Student: The target is an archaeal ZPR1-type zinc finger domain-containing protein: MDESDLTCPACSSKDLERGTTEIDVPHFGNVVVYYLRCRSCGYRINDFGFHGNFPKEDKVEIKGKKDLEIKIVRGSGGTVIIPELGLELFPGPLAESFITNVEGLLNRFLQLMPLFEDKTKVDEIESRINDAIEGRLKFSISISDPSGVSHFVRD

The starting minibinder is: QLYYALYYIRIRSTNKKERERNRKKKRKKKYKRIKIGGRLVYAVEWTYEDGDLWLKISQAADDEEEEQ

Predicted complex (target, then binder):
């Protein structure tokens, strides 16, 4: 691929800012951050890489409130499934990575609930997510990532 | 337009009655600015597919002003 021909996937502009950097992220180690930002429309991506590959699938069990501190690296190709909550997250074509812990992942789902109008469904889902955050519900989180980036950090 | 998906989120129906009720619901589209990890995000739309709720989560452009 010729980098001189790269265009913004949102607006086709060639006015792109991009680069890479390596940062030491507490609890996660050295992380390569890839970024791209379109100066014309503001579209942007941040993505993560690691030296070496992790298994393409990983799973954790959340048995109590202290397990909520388990760390999560979700690469842009990562699928996250929480069967006990009925929650599944799939990558879109322009997904970006995130680094969080289990509690932070649950809060990300909570932040989305006000976006839809089925009040009964929203209340039900919010109640179960809050139970999970408060340690009242045992659940599992599975992550799958063909690129080998997504994983849990249990320390 | 700045509605390319970052994520799709599926919220599964919990039982057969809920699934059948949700199959009758129509697709909706709603825009709202929210911050996730310090990044502005819009949800572009949601729909019920085979009784499950699907959310399409999109990225807002930098410097985009909120519409009334």
């Amino acid at each position: 691929m010729d980098e001189s021909d790269l265009t913004c996937p949102a607006c086709s502009s060639k006015d792109l800012e991009r680069g890479t950097t390596e940062i030491d992220v507490p609890h996660f180690g050295n992380v390569v951050v890839y970024y791209l930002r379109c100066r014309s429309c503001g579209y942007r991506i941040n993505d993560f890489g690691f030296h070496g590959n992790f298994p393409k699938e990983d799973k954790v069990e959340i048995k109590g409130k202290k397990d909520l501190e388990i760390k999560i690296v979700r690469g842009s190709g990562g699928t996250v499934i929480i069967p006990e909550l009925g929650l599944e997250l799939f990558p879109g074509p322009l997904a970006e990575s995130f680094i969080t812990n289990v509690e932070g992942l649950l809060n990300r789902f909570l932040q989305l609930m006000p976006l839809f109008e089925d009040k009964t469904k929203v209340d039900e889902i919010e109640s179960r997510i809050n139970d999970a955050i408060e340690g009242r519900l045992k659940f599992s989180i599975s992550i799958s990532d063909p690129s080998g980036v997504s994983h849990f950090v249990r320390d | 337009q700045l509605y390319y998906a970052l994520y799709y989120i599926r919220i599964r129906s919990t039982n057969k009655k809920e699934r059948e009720r949700n199959r009758k619901k129509k697709r909706k589209k709603k825009y709202k600015r929210i911050k996730i990890g310090g990044r502005l995000v819009y949800a572009v739309e949601w729909t019920y597919e085979d009784g499950d709720l699907w959310l399409k989560i999109s990225q807002a452009a930098d410097d985009e002003e909120e519409e009334q």

Tutor: All structures and binding effects discussed here come from computation rather than experiment.

Student: What happens with Tyr7Arg and Arg39Ala in the binder?

Tutor: The pair is predicted to weaken binding greatly, and the variant cannot be placed reliably on the target. Tyr7, in the binder's first strand, lies against target Leu89, while Arg39 forms a salt bridge with target Glu96 and a hydrogen bond to the backbone of Arg44. A charge beside leucine and a lost ion pair could each be costly. The starting sequence remains the working design.

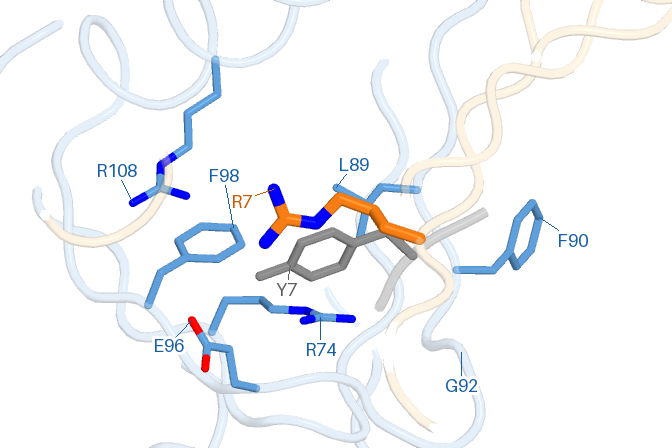
Tyr7Arg laid onto the earlier pose near target Leu89 and Phe90, with the old side chain gray, the new one orange and target residues blue. Here and below, any dashes link polar atoms that lie close in one sampled model; only those that persist from model to model count as bonds in the text.

Student: And Ile9Thr with Asp62Asn?

Tutor: That ranks far lower, again without a dependable pose. Ile9 rests against target Leu89 and Phe109, where threonine would bring a polar hydroxyl among hydrophobic groups. Asparagine also removes the charge that pairs Asp62 with target Arg37, so either replacement may be responsible.

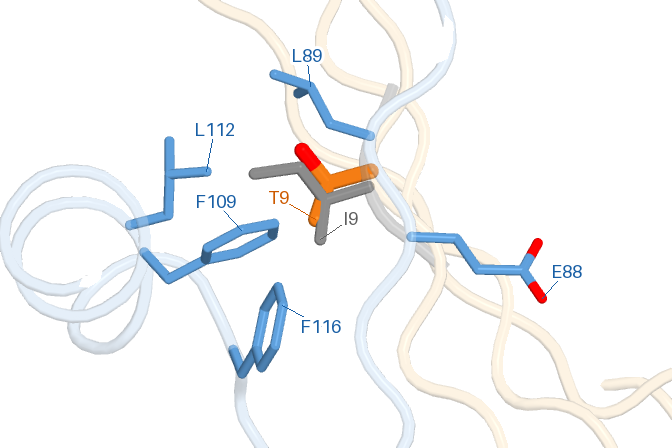
Ile9Thr with target Leu89, Phe109, Leu112 and Phe116.

Student: What about Gln1Tyr, Ile9His and Asp62Gln?

Tutor: They come out far behind in the prediction, with no trustworthy placement. Gln1 has no steady target contact to lose. As before, position 9 turns polar and position 62 loses its charge, so the two effects stay entangled.

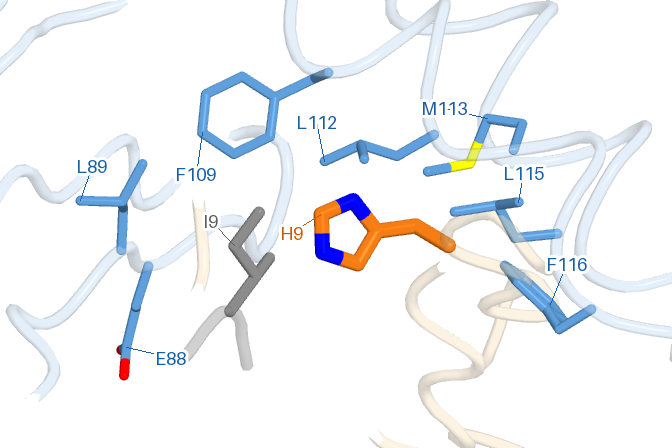
Ile9His laid onto the earlier pose, near target Leu89, Phe109 and Phe116.

Student: How does Tyr7Arg fare alongside Ile36His?

Tutor: It is predicted to be very harmful, and the pose is uncertain. Ile36 only grazes target Arg108, Gln111 and Leu112. Both variants carrying Arg7 fare badly, which suggests that the surface around target Leu89 disfavors that charge, though arginine is never tried alone.

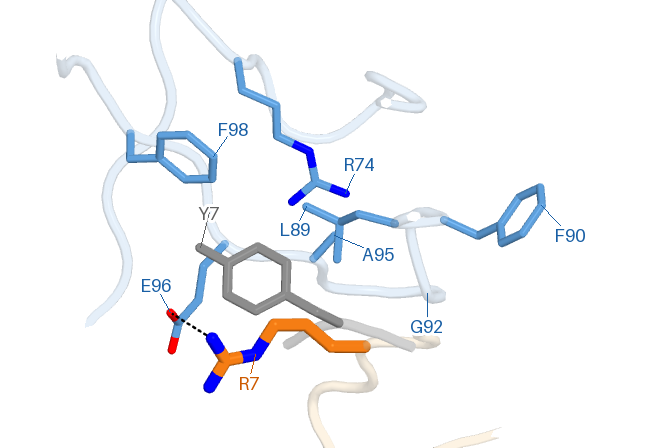
Tyr7Arg with target Arg74, Leu89, Phe90 and Glu96.

Student: And Ile11Glu by itself?

Tutor: This single replacement is predicted to weaken binding sharply, leaving no reliable complex. Ile11 nestles among target Leu87, Phe116 and Ile125. Burying a carboxylate there would probably strip away its water without supplying a compensating partner.

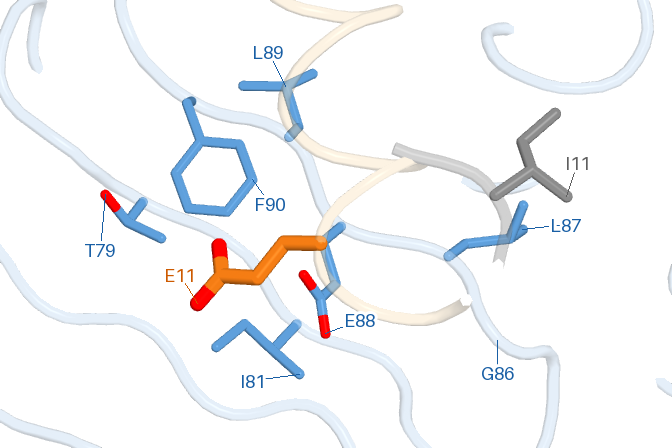
Ile11Glu laid onto the earlier pose, near target Ile81, Leu87 and Leu89.

Student: What do Tyr7Phe and Tyr48Asp do?

Tutor: Together they are predicted to strengthen binding, and both enter the working design. Phe7 keeps the contact with target Leu89 and adds Leu112, while Asp48 gives up tyrosine's hydrogen bond to target Asp118. Nearby, binder Ile11 trades target Leu87 for Met113. A ring without its hydroxyl plausibly suits this hydrophobic surface, but neither replacement can take the credit alone.

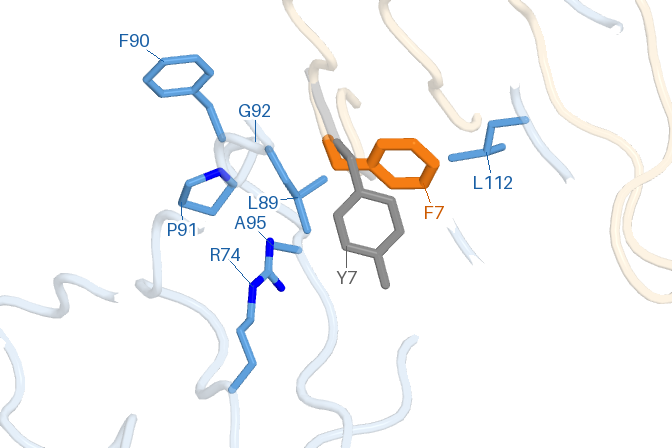
Tyr7Phe with target Leu89, Phe90 and Leu112.

Student: How about Leu6Met?

Tutor: It ranks about level, so Leu6 stays. Methionine loses leucine's contact with target Leu94 but retains the backbone hydrogen bond to Gly92. That bond, which needs no particular side chain, may be this position's main contribution.

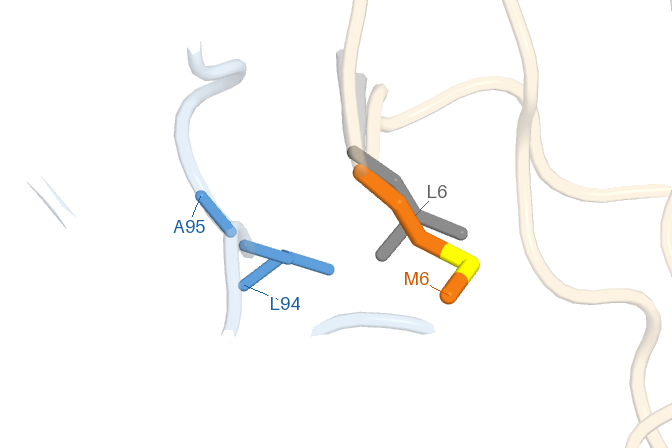
Leu6Met beside target Leu94 and Ala95.

Student: What does Glu45Thr do?

Tutor: It is predicted to be helpful and is carried forward. Glu45, in the fourth strand, touches target Phe116 and Glu117 and hydrogen-bonds to the backbone of Glu117 and Asp118, but it also holds a negative charge close to Glu117. Threonine merely brushes this loop. Relief from repulsion seems to outweigh the lost bonds, and binder Leu53 also gains contact with target Lys121.

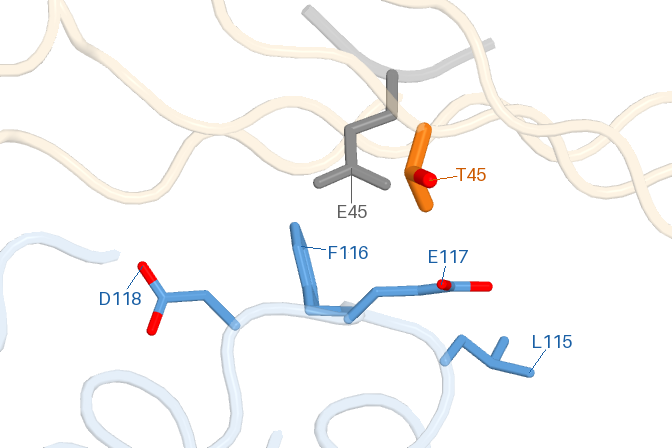
Glu45Thr beside target Leu115, Phe116, Glu117 and Asp118.

Student: And Ser13Asn?

Tutor: The prediction hardly moves, and serine is retained. This loop residue has no steady contact with the target, and asparagine only just reaches target Lys121.

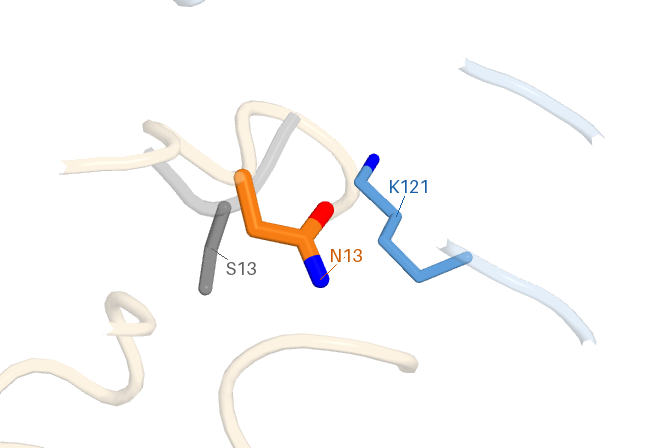
Ser13Asn near target Lys121.

Student: What about Tyr4Met with Phe7Leu?

Tutor: The pair is predicted to be harmless, with no gain, and is set aside. Met4 preserves tyrosine's contacts with target Ala10 and Leu94 and adds Pro93. Leu7 loses the ring's contacts with target Leu89 and Leu112. The effects might cancel, but a smaller nonpolar residue appears tolerable at position 7.

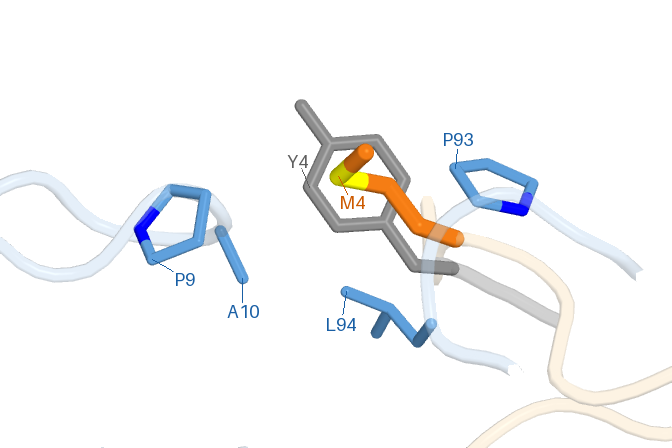
Tyr4Met among target Pro9, Ala10, Pro93 and Leu94.

Student: How do Leu2Asp, Tyr3Pro and Ile9Val compare?

Tutor: They come out ahead in the prediction, and all three join the working design. Asp2 and Pro3 only skim the target around Pro93. Val9 keeps target Phe109 and Phe116 but no longer reaches Leu89 or Leu112, so the contacts do not explain the gain. Valine is nearly the same shape as threonine, which hints that polarity, more than size, is the difficulty with Thr9.

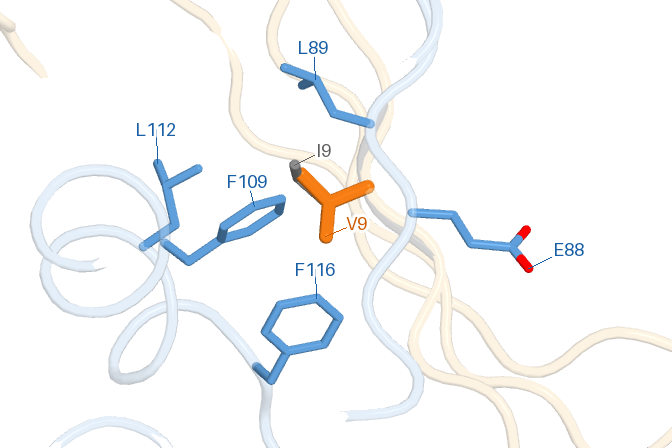
Ile9Val with target Leu89, Phe109, Leu112 and Phe116.

Student: And Tyr8Thr with Trp54Val?

Tutor: Predicted binding is essentially unchanged, and neither is kept. Both aromatic residues lean on target Phe90, and both smaller side chains lose that contact. Thr8 still makes the backbone hydrogen bond to Phe90, suggesting that strand pairing matters more here than covering its ring.

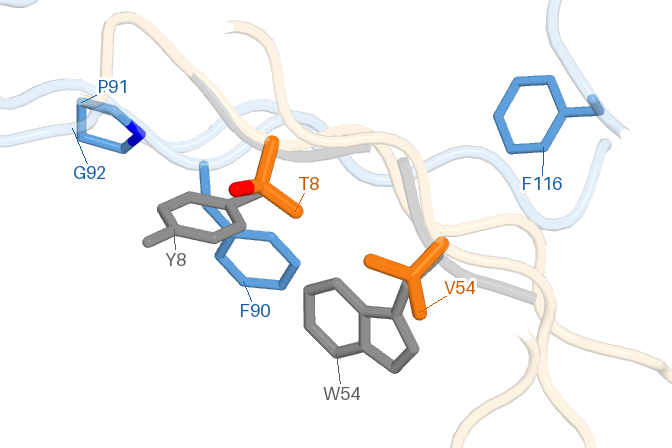
Tyr8Thr and Trp54Val with target Phe90, Pro91, Gly92 and Phe116.

Student: What does Tyr4Asn do alone?

Tutor: It ranks about the same, so tyrosine stays. Asparagine gives up target Ala10 and keeps only a faint touch on Leu94. A salt bridge appears elsewhere, between binder Lys32 and target Glu117, but this loop position seems undemanding.

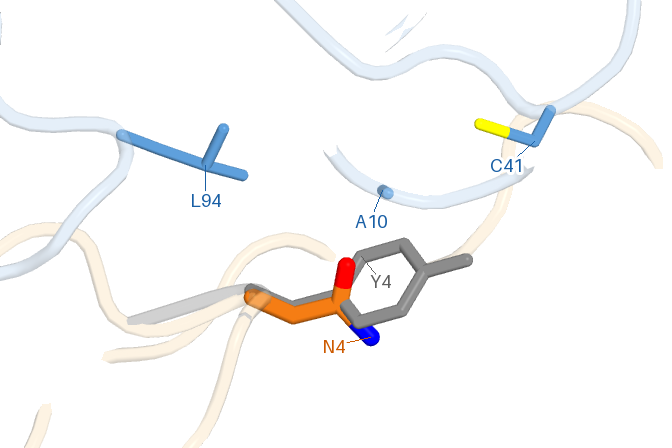
Tyr4Asn near target Ala10, Cys41 and Leu94.

Student: How does Asn22Leu fare?

Tutor: Leucine is predicted to strengthen binding and becomes part of the working design. Asn22, in the first helix, scarcely reaches target Asp118, whereas Leu22 settles against it. Binder Arg21 also gains a salt bridge to Asp118 and a contact with Thr120. Leucine favors helices more than asparagine does, so it may steady this segment and position its charged neighbor.

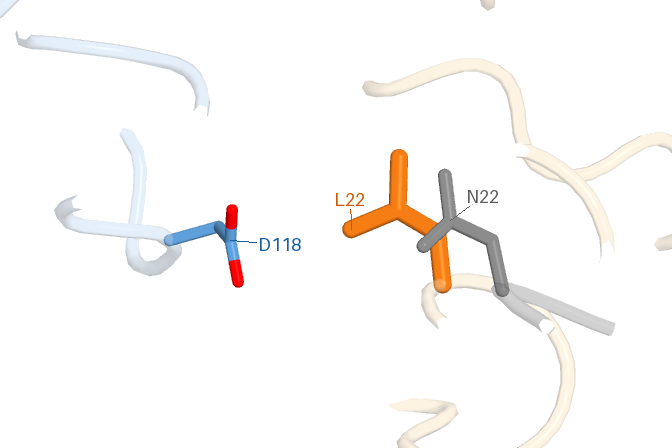
Asn22Leu beside target Asp118.

Student: What about Tyr4Asn, Ser13Asn and Arg39Gly together?

Tutor: This variant ranks lower and is dropped. Asn4 again loses most of tyrosine's contacts, Asn13 changes little, and Gly39 removes the salt bridge to target Glu96. Both asparagines are neutral individually in earlier designs, so suspicion falls on Arg39Gly, which may also loosen its strand. Binder Glu18 loses its salt bridge to target Lys121 as well.

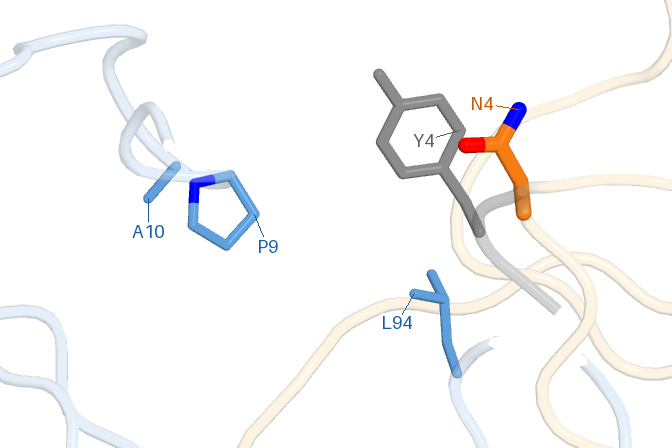
Tyr4Asn with target Pro9, Ala10 and Leu94.

Student: And Leu53Lys?

Tutor: It is predicted to be harmful, so leucine remains. Leu53, in the fifth strand, touches target Phe116 and Lys121. Lysine keeps Phe116 and forms a salt bridge with Asp118, but loses Lys121. Binder Glu18 also parts from Lys121 and ends up near the like-charged Asp118. The new ion pair apparently cannot pay for this rearrangement and a charge beside phenylalanine.

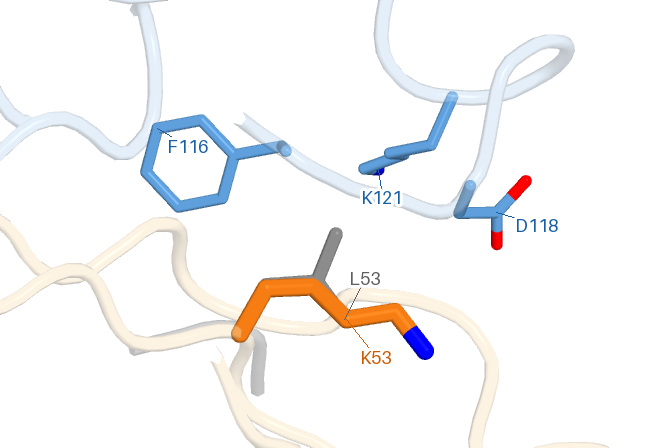
Leu53Lys among target Phe116, Asp118 and Lys121.

Student: What happens with Arg12Lys, Ser13Asn and Gly37Leu?

Tutor: They finish level in the prediction, and the working design stands. Lys12 keeps the backbone hydrogen bond to target Gly86 but loses arginine's salt bridge with Glu88. Asn13 still just grazes target Lys121, while Leu37 gains a contact with Arg108 that might compensate. Binder Glu18 separates from Lys121 here too, so that loss alone probably does not explain the previous two outcomes.

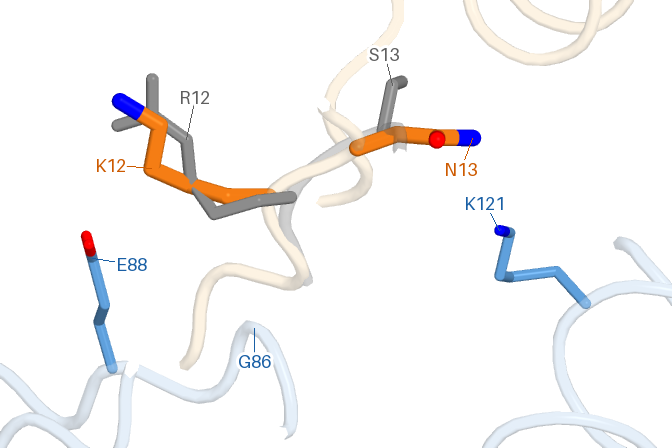
Arg12Lys and Ser13Asn with target Gly86, Glu88 and Lys121.

Student: And Lys17Glu?

Tutor: The charge reversal is predicted to have no real effect and is not adopted. Neither side chain at this helix position makes steady contact with the target.

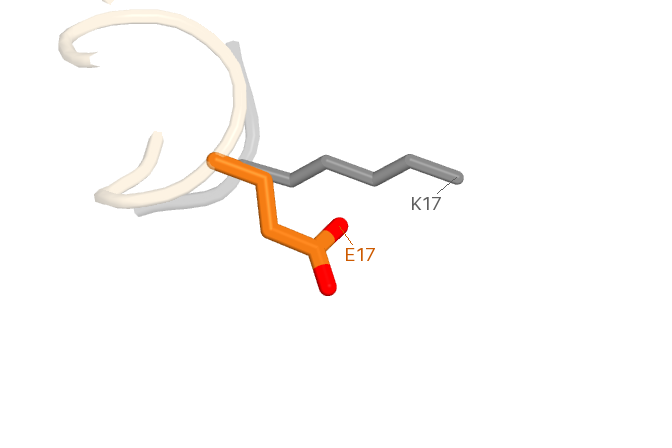
Lys17Glu, with no target residue close enough to be drawn.

Student: Which design is best overall?

Tutor: The one carrying Leu2Asp, Tyr3Pro, Tyr7Phe, Ile9Val, Asn22Leu, Glu45Thr and Tyr48Asp. It ranks far above the start, with a confidently predicted interface.

Its sequence is: QDPYALFYVRIRSTNKKERERLRKKKRKKKYKRIKIGGRLVYAVTWTDEDGDLWLKISQAADDEEEEQ

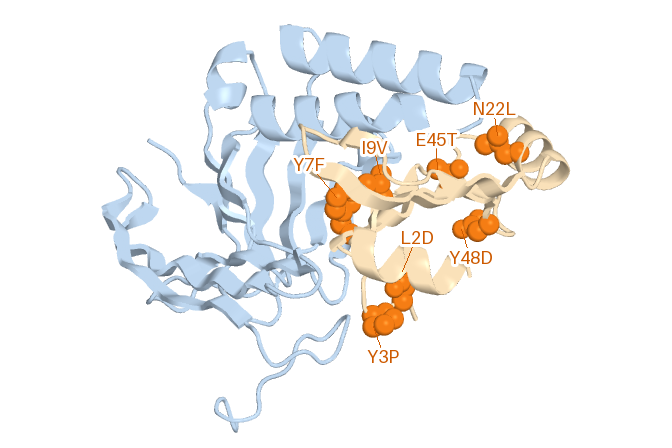
The final complex, with the target pale blue, the binder pale orange and side chains that differ from the start as orange spheres.

Student: What does this target want from a binder?

Tutor: The predictions favor a strand running along the target's edge, with backbone hydrogen bonds from binder positions 6, 8, 10 and 12 to target Gly92, Phe90, Glu88 and Gly86. The side chains between them do best when nonpolar: Phe7 against target Leu89 and Leu112, Val9 against Phe109 and Phe116, and Ile11 against Met113, Phe116 and Ile125. Leucine at binder position 53 extends that cover over Phe116.

Around this core, they favor Leu22 beside target Asp118, a neutral threonine at 45 and, less certainly, Arg39 paired with target Glu96. Binder positions 4, 6, 8, 13, 17 and 54 look more forgiving. They argue against glutamate at 11, lysine at 53 and an acid at 45 beside target Glu117. Arginine at 7 and polar residues at 9 also look best avoided, although those appear only in combination with other replacements.